# Editing a nanobody against dihydrolipoamide succinyltransferase

The target is the 2-oxoglutarate dehydrogenase E2 component (dihydrolipoamide succinyltransferase) from Actinomycetes.

Target sequence, possibly a single domain: MAEILEVKVPHSGSVENVEINEWLVEVGATVEVDQVLADVSTDKVDTELVSPHAGRIVRLLFGEGDEVAVGTVVALMVAASVSEAEAEEALQGYRHASAE

Starting nanobody, numbered sequentially rather than by an antibody scheme: QVQLQESGGGLVAAGGSLRLSCAASGNIFDFGAMGWYRQAPGKERELVASITRNGDTDYADSVKGRFTISRDNAKNTVYLAMASLKPEDTAVYYCAALNGKGTSEYWLAFEVSGYWGQGTQVTVSS

Co-folded model of the target and the binder:
Amino acid sequence: MAEILEVKVPHSGSVENVEINEWLVEVGATVEVDQVLADVSTDKVDTELVSPHAGRIVRLLFGEGDEVAVGTVVALMVAASVSEAEAEEALQGYRHASAE
Amino acid sequence: QVQLQESGGGLVAAGGSLRLSCAASGNIFDFGAMGWYRQAPGKERELVASITRNGDTDYADSVKGRFTISRDNAKNTVYLAMASLKPEDTAVYYCAALNGKGTSEYWLAFEVSGYWGQGTQVTVSS
């Protein structure tokens, strides 16, 4: 199965939560490393969520207006070479590691 | 650290009722969504019911009309009232919670980014 790549809210200082103000990409978008994916805000500053991977967005797990903890996976990606069918198969098998 | 604790499982005769509870503890945010999953022997885990902080609910077709999800936001607790139980409802039931609401369309949010309990066994005898 194709590898699923996680996009997490990065840790930054004493910030514990972020609000997703606006997604700037859609499912299906091909993005580069460090490309801006979303505008986000904290109780301290507004900033940007950038992609740690090059590839294609296959899921956005939270919507605009959602507040999430730092370290939360908010999007899933695959390498750009992965077909839509391969990505969907991989997503159906994908599970949270601690769900035992 | 966030911990979820299920309770209320057990053995019940077909046609009976149970009420499951799940309380969250630790460094708790106000969860945007909470839900219940179940896993029967030999089957994949499935989302049974979910509820948002605003009280919007969603149910699997197999349980609509028989199960009711509710929450007490002040206690960070979610409940599953289960009525008209069938042997097919036999499973380990897991509580899950999300910091944000996620979307009811994206069952993966619970699977990928949720906090999970350890499960409580529900057994329905015929």

Every structure and every change in binding described here is computed rather than measured.

## 1. Position 101

The first mutant puts tyrosine in place of Lys101 in the nanobody's third binding loop, CDR3. Predicted binding is weaker. The lysine hydrogen-bonds through its backbone to target Asp66. Tyrosine could in principle do the same, but the mutant has no reliable bound structure to show what changes. The starting design remains the current lead.

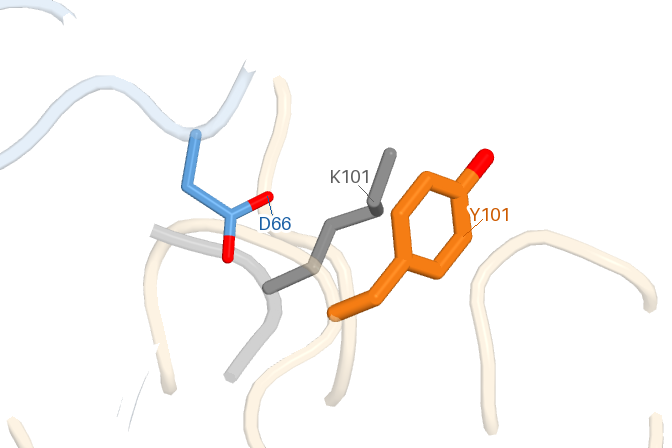
Tyrosine in place of Lys101 near target Asp66, with the old side chain gray, the new one orange and target residues blue. Each close-up shows one of several predicted models, with close polar atoms joined by dashes; a bond that most other predictions lack is treated as absent in the text.

## 2. Positions 102 and 112

Asparagine in place of Gly102 and leucine in place of Val112, both in CDR3, give a predicted loss. Val112 sits in a hydrophobic patch formed by target Leu61, Val73, Leu76 and Tyr94, while the backbone of Gly102 bonds to target Asp66. Both edits add bulk, but the mutant's placement is uncertain and neither can be blamed alone.

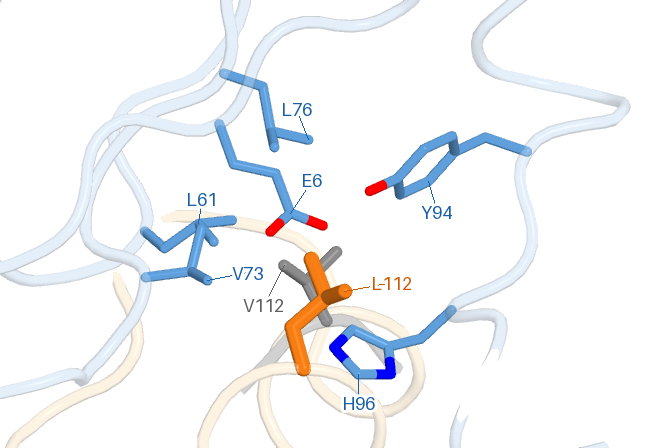
Leucine in place of Val112, among target Leu61, Val73, Leu76 and Tyr94.

## 3. Positions 102 and 107

Asparagine in place of Gly102 returns, now with glutamate in place of Trp107. Predicted binding is much stronger.

Asn102 keeps the backbone bond to target Asp66, adds hydrogen bonds to that aspartate and the backbone of target Glu64, and rests against target Gly63. Where Trp107 has no consistent partner, Glu107 forms a salt bridge with the target's positively charged Arg95. Nearby, binder Thr103 gains a bond to the backbone of target Leu61, and binder Glu105 meets target Arg59. Both new polar side chains plausibly contribute, and both are carried forward in the current lead.

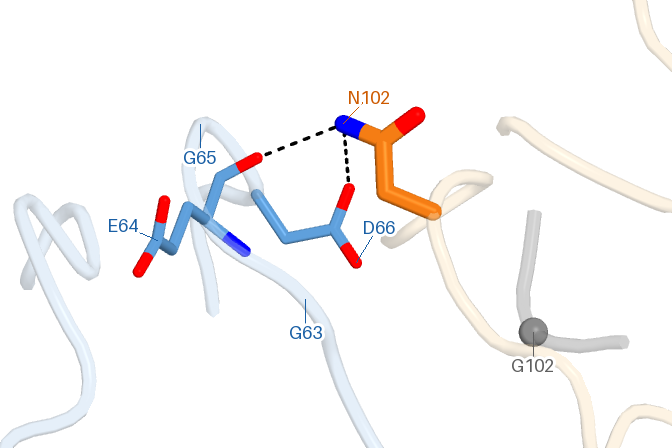
Asparagine in place of Gly102 beside target Gly63, Glu64 and Asp66, with the earlier binder overlaid on the mutant's pose.

## 4. Position 104

With leucine in place of Ser104, the nanobody is predicted to bind worse. The serine has no lasting contact, whereas leucine lies against target Leu60 and Phe62 and pairs backbones with target Leu61. However, binder Asn102 loses a bond to target Asp66, binder Thr103 loses its bond to target Leu61, and binder Glu105 leaves target Arg59. These losses may outweigh the new packing.

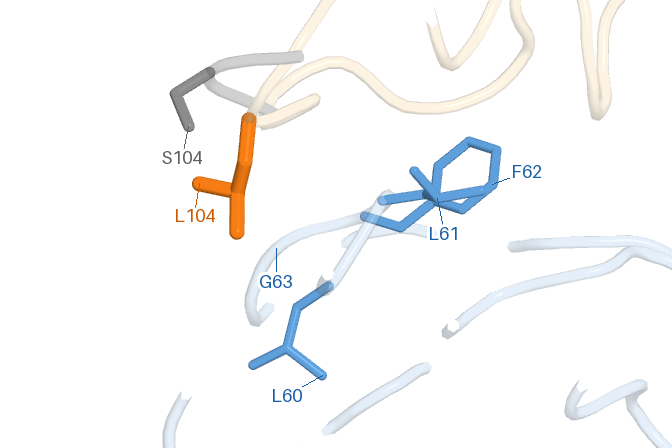
Leucine in place of Ser104, beside target Leu60, Leu61 and Phe62.

## 5. Positions 103, 104 and 108

This mutant combines valine in place of Thr103, leucine in place of Ser104 and phenylalanine in place of Leu108. The predicted effect is negative.

Val103 and Leu104 both meet target Phe62, and Phe108 reaches target Leu76 and Leu91. Valine lacks threonine's hydroxyl, and the bond to target Leu61 gives way to a backbone bond with target Asp66. Binder Asn102 again loses a bond to that aspartate, and binder Phe29 leaves target Asn17. The added hydrophobic contact apparently falls short of compensating.

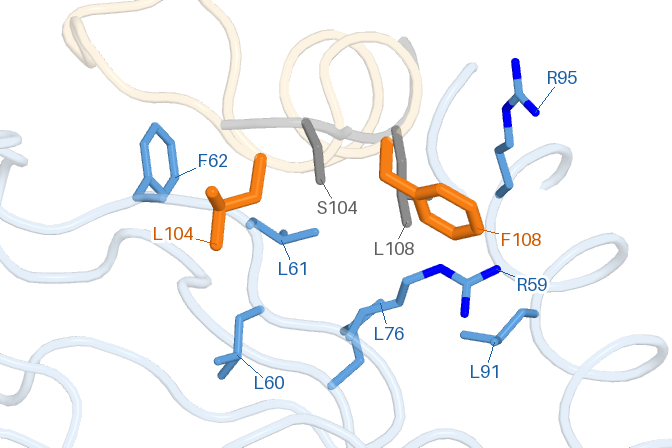
Phenylalanine in place of Leu108 and leucine in place of Ser104, with target Leu60, Phe62, Leu76 and Leu91.

## 6. Positions 29 and 100

Lysine in place of Phe29, in the CDR1 loop, and asparagine in place of Gly100 bring a large predicted loss. In the current lead, Phe29 leans on target Asn17 and Gly100 only grazes target Phe62, Asp66 and Glu67. Losing the ring or restricting the flexible glycine position could matter, but no dependable complex emerges to settle it.

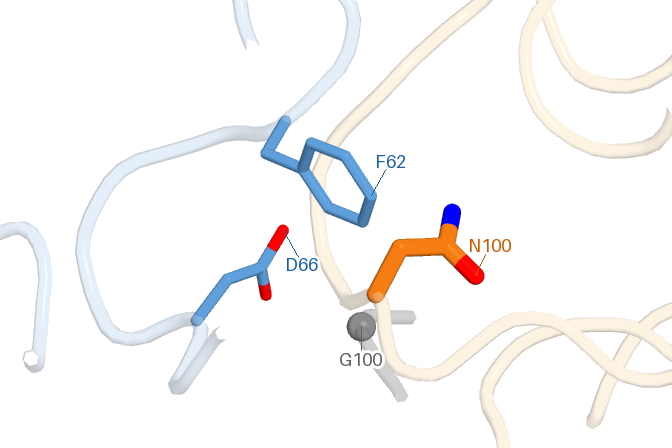
Asparagine in place of Gly100, near target Phe62 and Asp66.

## 7. Positions 100 and 102

Next come leucine in place of Gly100 and lysine in place of Asn102. Predicted binding is far weaker, and the bound arrangement is unresolved. Lysine might seem a natural partner for the target's acidic Glu64 and Asp66, but it may be unable to copy asparagine's close hydrogen bonding there. The leucine could equally be responsible.

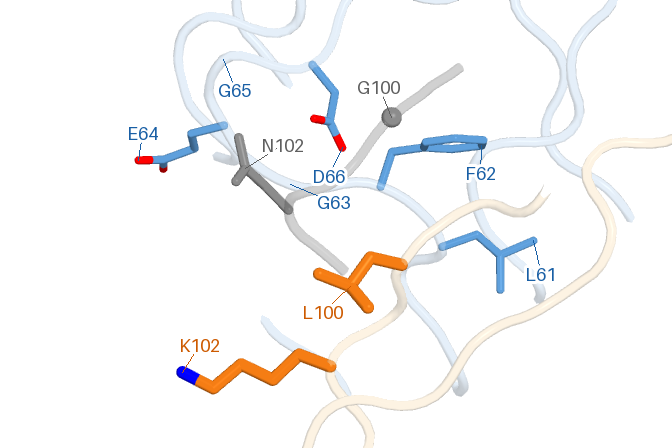
Lysine in place of Asn102 and leucine in place of Gly100, overlaid on the earlier design's pose near target Phe62, Glu64 and Asp66.

## 8. Positions 104, 108 and 111

Leucine in place of Ser104 and phenylalanine in place of Leu108 are joined by leucine in place of Glu111. This mutant is predicted to bind better and becomes the current lead.

Leu104 again pairs backbones with target Leu61, and Phe108 nestles among target Leu76, Leu91, Tyr94 and Arg95, a largely hydrophobic setting suited to a ring. Position 111 trades a salt bridge with target Arg95 for contact with target Ala99. The binder's framework residues Glu44 and Arg45 also engage that alanine, and binder Asn99 bonds to the backbone of target Glu67, although binder Phe29, Asn102 and Thr103 lose interactions.

The contrast with mutant 5 suggests that Leu111 helps, but the two also differ at position 103.

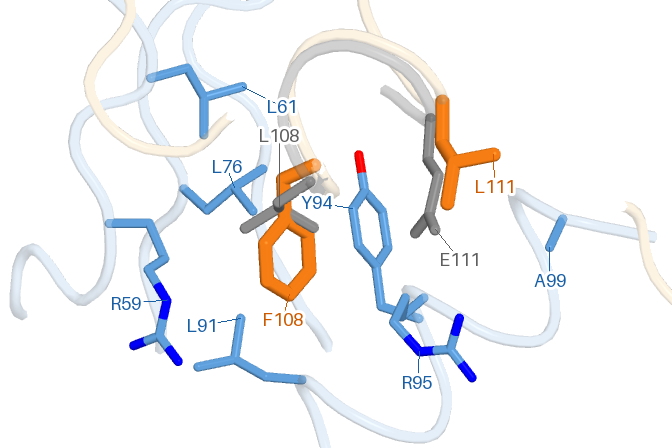
Phenylalanine in place of Leu108 and leucine in place of Glu111, with target Leu76, Leu91, Tyr94, Arg95 and Ala99.

## 9. Positions 102, 103 and 107

Alanine in place of Asn102, valine in place of Thr103 and tryptophan in place of Glu107 are together predicted to be very damaging. The mutant cannot be placed reliably. Still, alanine has no amide to bond with the backbone of target Glu64, and tryptophan has no charge to pair with target Arg95, so lost polar contacts are a reasonable explanation.

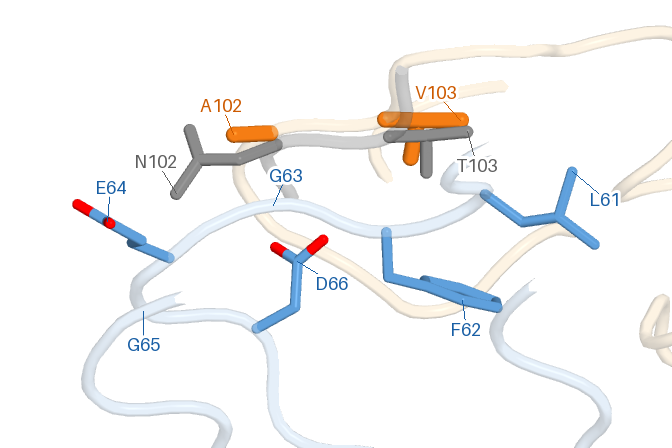
Alanine in place of Asn102 and valine in place of Thr103, along target Leu61 through Asp66.

## 10. Positions 101, 104 and 105

Here the edits are histidine in place of Lys101, tryptophan in place of Leu104 and glutamine in place of Glu105. The predicted effect is strongly negative.

His101 retains the backbone bond to target Asp66. Trp104, perhaps too bulky, loses leucine's hold on target Leu60 through Gly63, and binder Asn102 loses its backbone pairing with that glycine. Neutral Gln105 reduces a salt bridge with target Arg59 to a hydrogen bond. Either disruption could contribute.

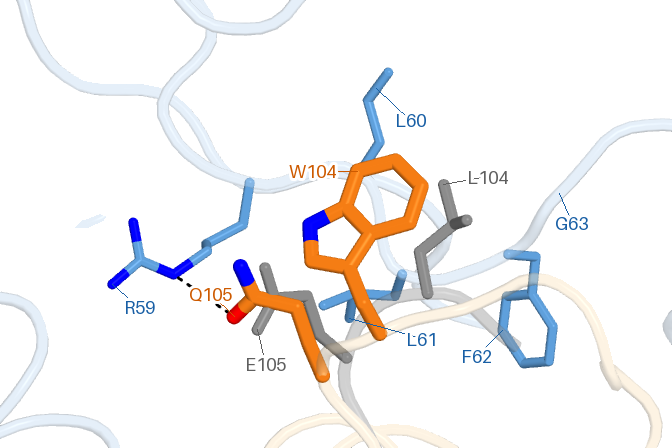
Tryptophan in place of Leu104 and glutamine in place of Glu105, along target Arg59 through Gly63.

## 11. Positions 28 and 113

With tyrosine in place of Ile28 in CDR1 and methionine in place of Ser113 in CDR3, predicted binding is much weaker. Ile28 only brushes target Asn17, while Ser113 sits against target Phe62 and bonds to the backbone of target Val73. A long methionine may not fit there, though the modelled complex is too uncertain to confirm it.

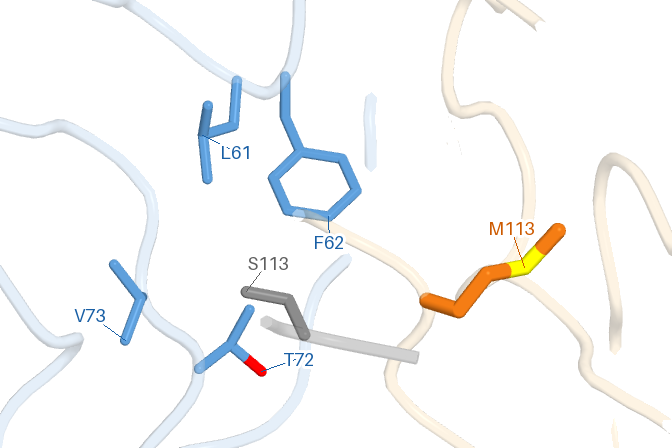
Methionine in place of Ser113, overlaid on the earlier design's pose near target Phe62, Thr72 and Val73.

## 12. Positions 104, 108 and 113

Serine in place of Leu104, leucine in place of Phe108 and asparagine in place of Ser113 leave predicted binding about the same. The current lead stays.

Ser104 gives up most of leucine's contacts, and Leu108 touches target Leu61, Tyr94 and Arg95 without reaching Leu76 or Leu91. Asn113 preserves the bond to target Val73 and adds packing against it and neighboring Thr72. Either asparagine offsets the two reversions, or they cost little together.

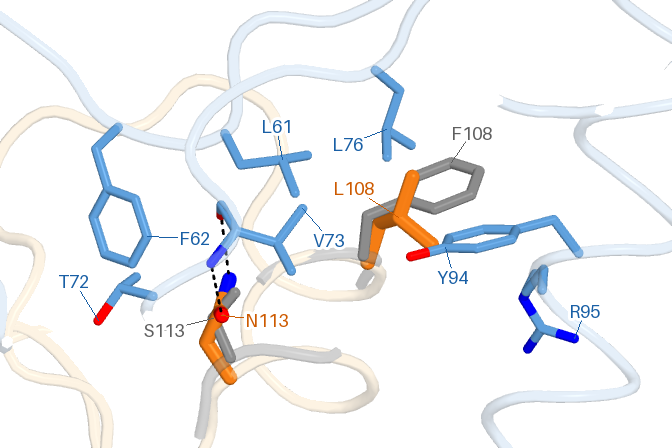
Leucine in place of Phe108 and asparagine in place of Ser113, with target Phe62, Val73, Tyr94 and Arg95.

## 13. Position 113

Threonine in place of Ser113, on its own, produces a large predicted loss. Threonine keeps the hydroxyl but adds a methyl group close to the backbone. That branch may crowd the space by target Phe62 and Val73 in a way that asparagine, which branches farther out, avoids. With no trustworthy bound structure, this remains an inference.

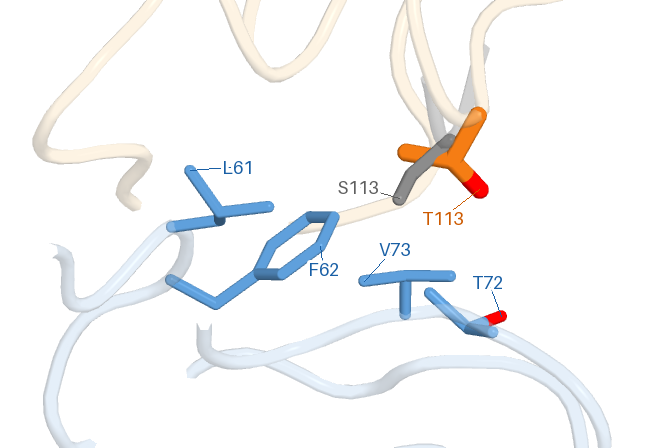
Threonine in place of Ser113, near target Leu61, Phe62, Thr72 and Val73.

## 14. Positions 28 and 111

A mutant with histidine in place of Ile28 and tyrosine in place of Leu111 is predicted to bind far worse. Leu111 lies against target Ala99, near the end of the chain, where a larger ring might disturb the adjoining framework contacts. The mutant's position is unclear, however, and the peripheral CDR1 edit cannot be ruled out.

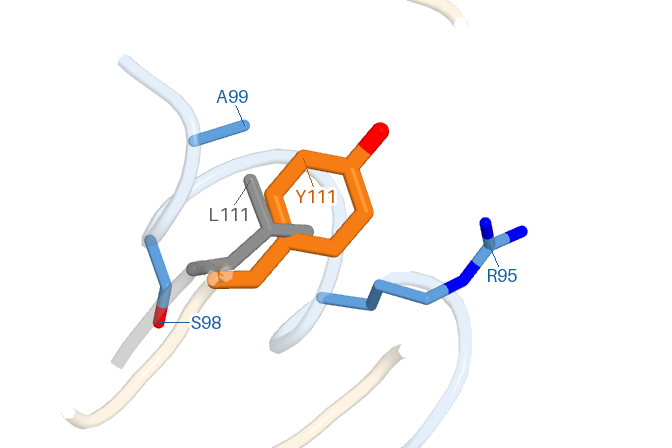
Tyrosine in place of Leu111, near target Arg95, Ser98 and Ala99.

## 15. Positions 101, 109 and 115

This CDR3 mutant carries arginine in place of Lys101, asparagine in place of Ala109 and isoleucine in place of Tyr115. The predicted loss is large, with no convincing bound arrangement. Arginine preserves the charge near target Asp66, Ala109 only skims target Leu61 and Phe62, and Tyr115 hardly reaches target Ala69. The contacts do not explain this result.

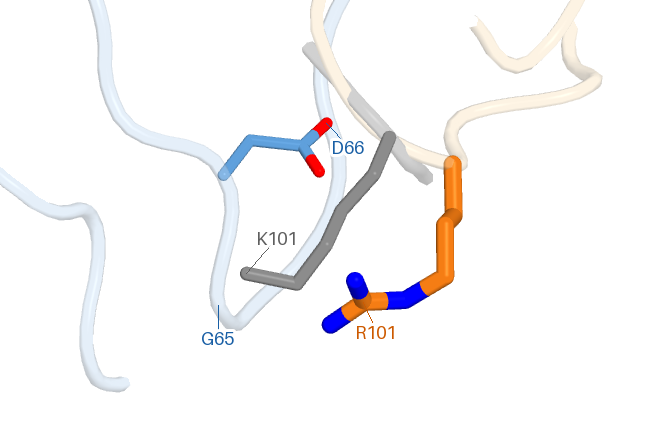
Arginine in place of Lys101, beside target Gly65 and Asp66.

## 16. Positions 28 and 100

Asparagine in place of Ile28 and tyrosine in place of Gly100 are predicted to be damaging. Asn28 has no regular partner, while Tyr100 gains contact with target Phe62 and Val68. Meanwhile, binder Leu98 leaves that phenylalanine and binder Asn99 loses its bond to target Glu67. The ring may be winning its place at its neighbors' expense.

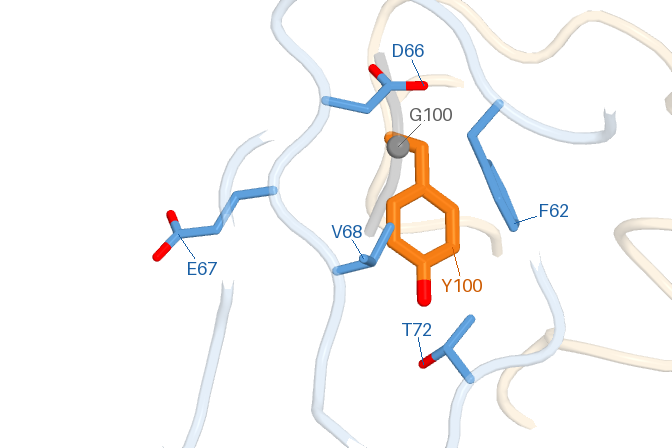
Tyrosine in place of Gly100, with target Phe62, Glu67 and Val68.

## 17. Position 112

Leucine in place of Val112, this time alone, gives a predicted gain and joins the current lead. Leucine keeps valine's contacts with target Val73 and Tyr94 and extends to target Leu76, probably filling the hydrophobic patch more completely. The same edit is part of a predicted loss in mutant 2, so its value may depend on the surrounding loop.

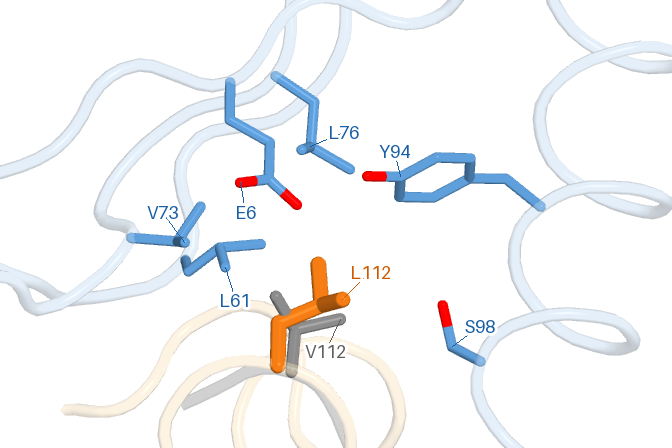
Leucine in place of Val112, with target Val73, Leu76, Tyr94 and Ser98.

## 18. Positions 103 and 105

Valine in place of Thr103 and aspartate in place of Glu105 are predicted to be tolerated, with essentially no change. Val103 meets target Phe62 and bonds through its backbone to target Asp66, while binder Leu111 slips off target Ser98. The shorter Asp105 retains the salt bridge to target Arg59, suggesting that charge matters more than length. Neither edit is kept.

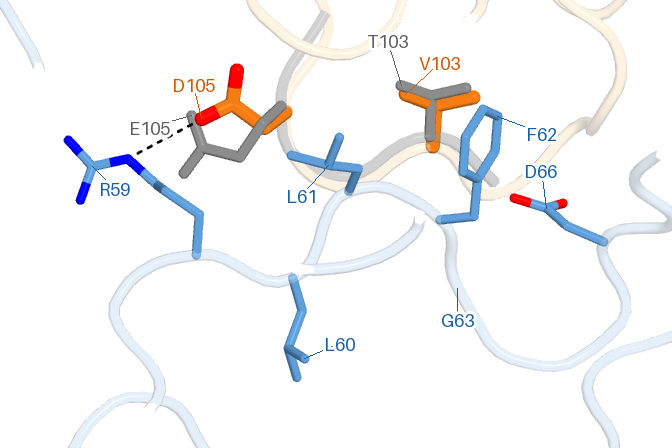
Aspartate in place of Glu105 and valine in place of Thr103, with target Arg59, Leu61, Phe62 and Asp66.

## 19. Positions 100, 103 and 113

For glutamine in place of Gly100, valine in place of Thr103 and asparagine in place of Ser113, the predicted effect is roughly neutral.

Gln100 contacts target Phe62, Asp66 and Val68 and takes over binder Asn99's bond to target Glu67. Val103 behaves as before. Position 113 loses its bond to target Val73, and binder Leu112 withdraws from target Leu76. Gains and losses seem to cancel, and the current lead is unchanged.

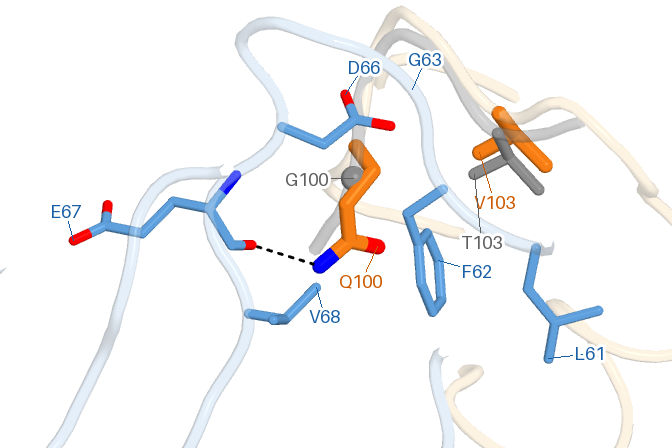
Glutamine in place of Gly100 and valine in place of Thr103, with target Phe62, Asp66, Glu67 and Val68.

## What this target wants from a binder

The best design is mutant 17, predicted to bind far better than the start. Its new residues, all in CDR3, are Asn102, Leu104, Glu107, Phe108, Leu111 and Leu112.

Final sequence: QVQLQESGGGLVAAGGSLRLSCAASGNIFDFGAMGWYRQAPGKERELVASITRNGDTDYADSVKGRFTISRDNAKNTVYLAMASLKPEDTAVYYCAALNGKNTLEYEFAFLLSGYWGQGTQVTVSS

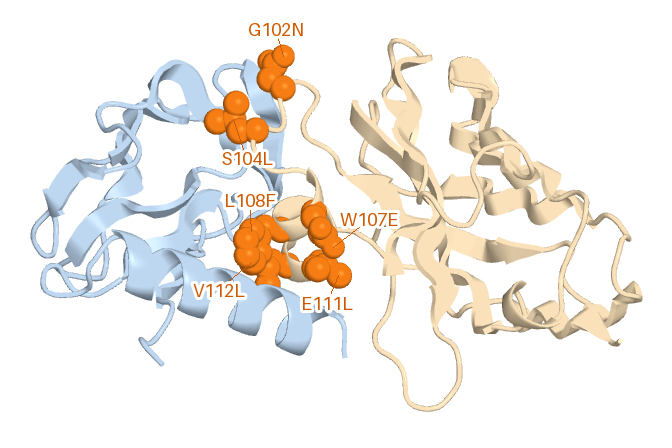
The final complex, with the target pale blue, the binder pale orange and side chains that differ from the start as orange spheres.

The predictions favor a CDR3 that hydrogen-bonds along target Leu61 through Glu67, using the backbone at binder positions 101, 102, 104 and 105 and an asparagine side chain at 102. They also favor acidic residues facing the target's arginines: glutamate or aspartate at 105 for Arg59, and glutamate at 107 for Arg95, which framework Glu44 also engages.

Hydrophobic packing completes the modelled interface. Binder Leu98 and Leu104 cover target Phe62, binder Phe108 and Leu112 share the patch around target Leu76 and Tyr94, and binder Leu111 joins framework Arg45 at target Ala99. Only Leu112 shows a predicted gain as a lone edit, while Leu104 and Phe108 can be reverted with little effect alongside Asn113.

At binder position 113, the predictions favor serine, accept asparagine in the combinations tried and strongly disfavor threonine. They also argue for keeping Lys101 and, less certainly because the edits come in groups, for avoiding large rings at 100, 104 and 111. Throughout, they give little reward for new packing that merely displaces the loop's existing hydrogen bonds.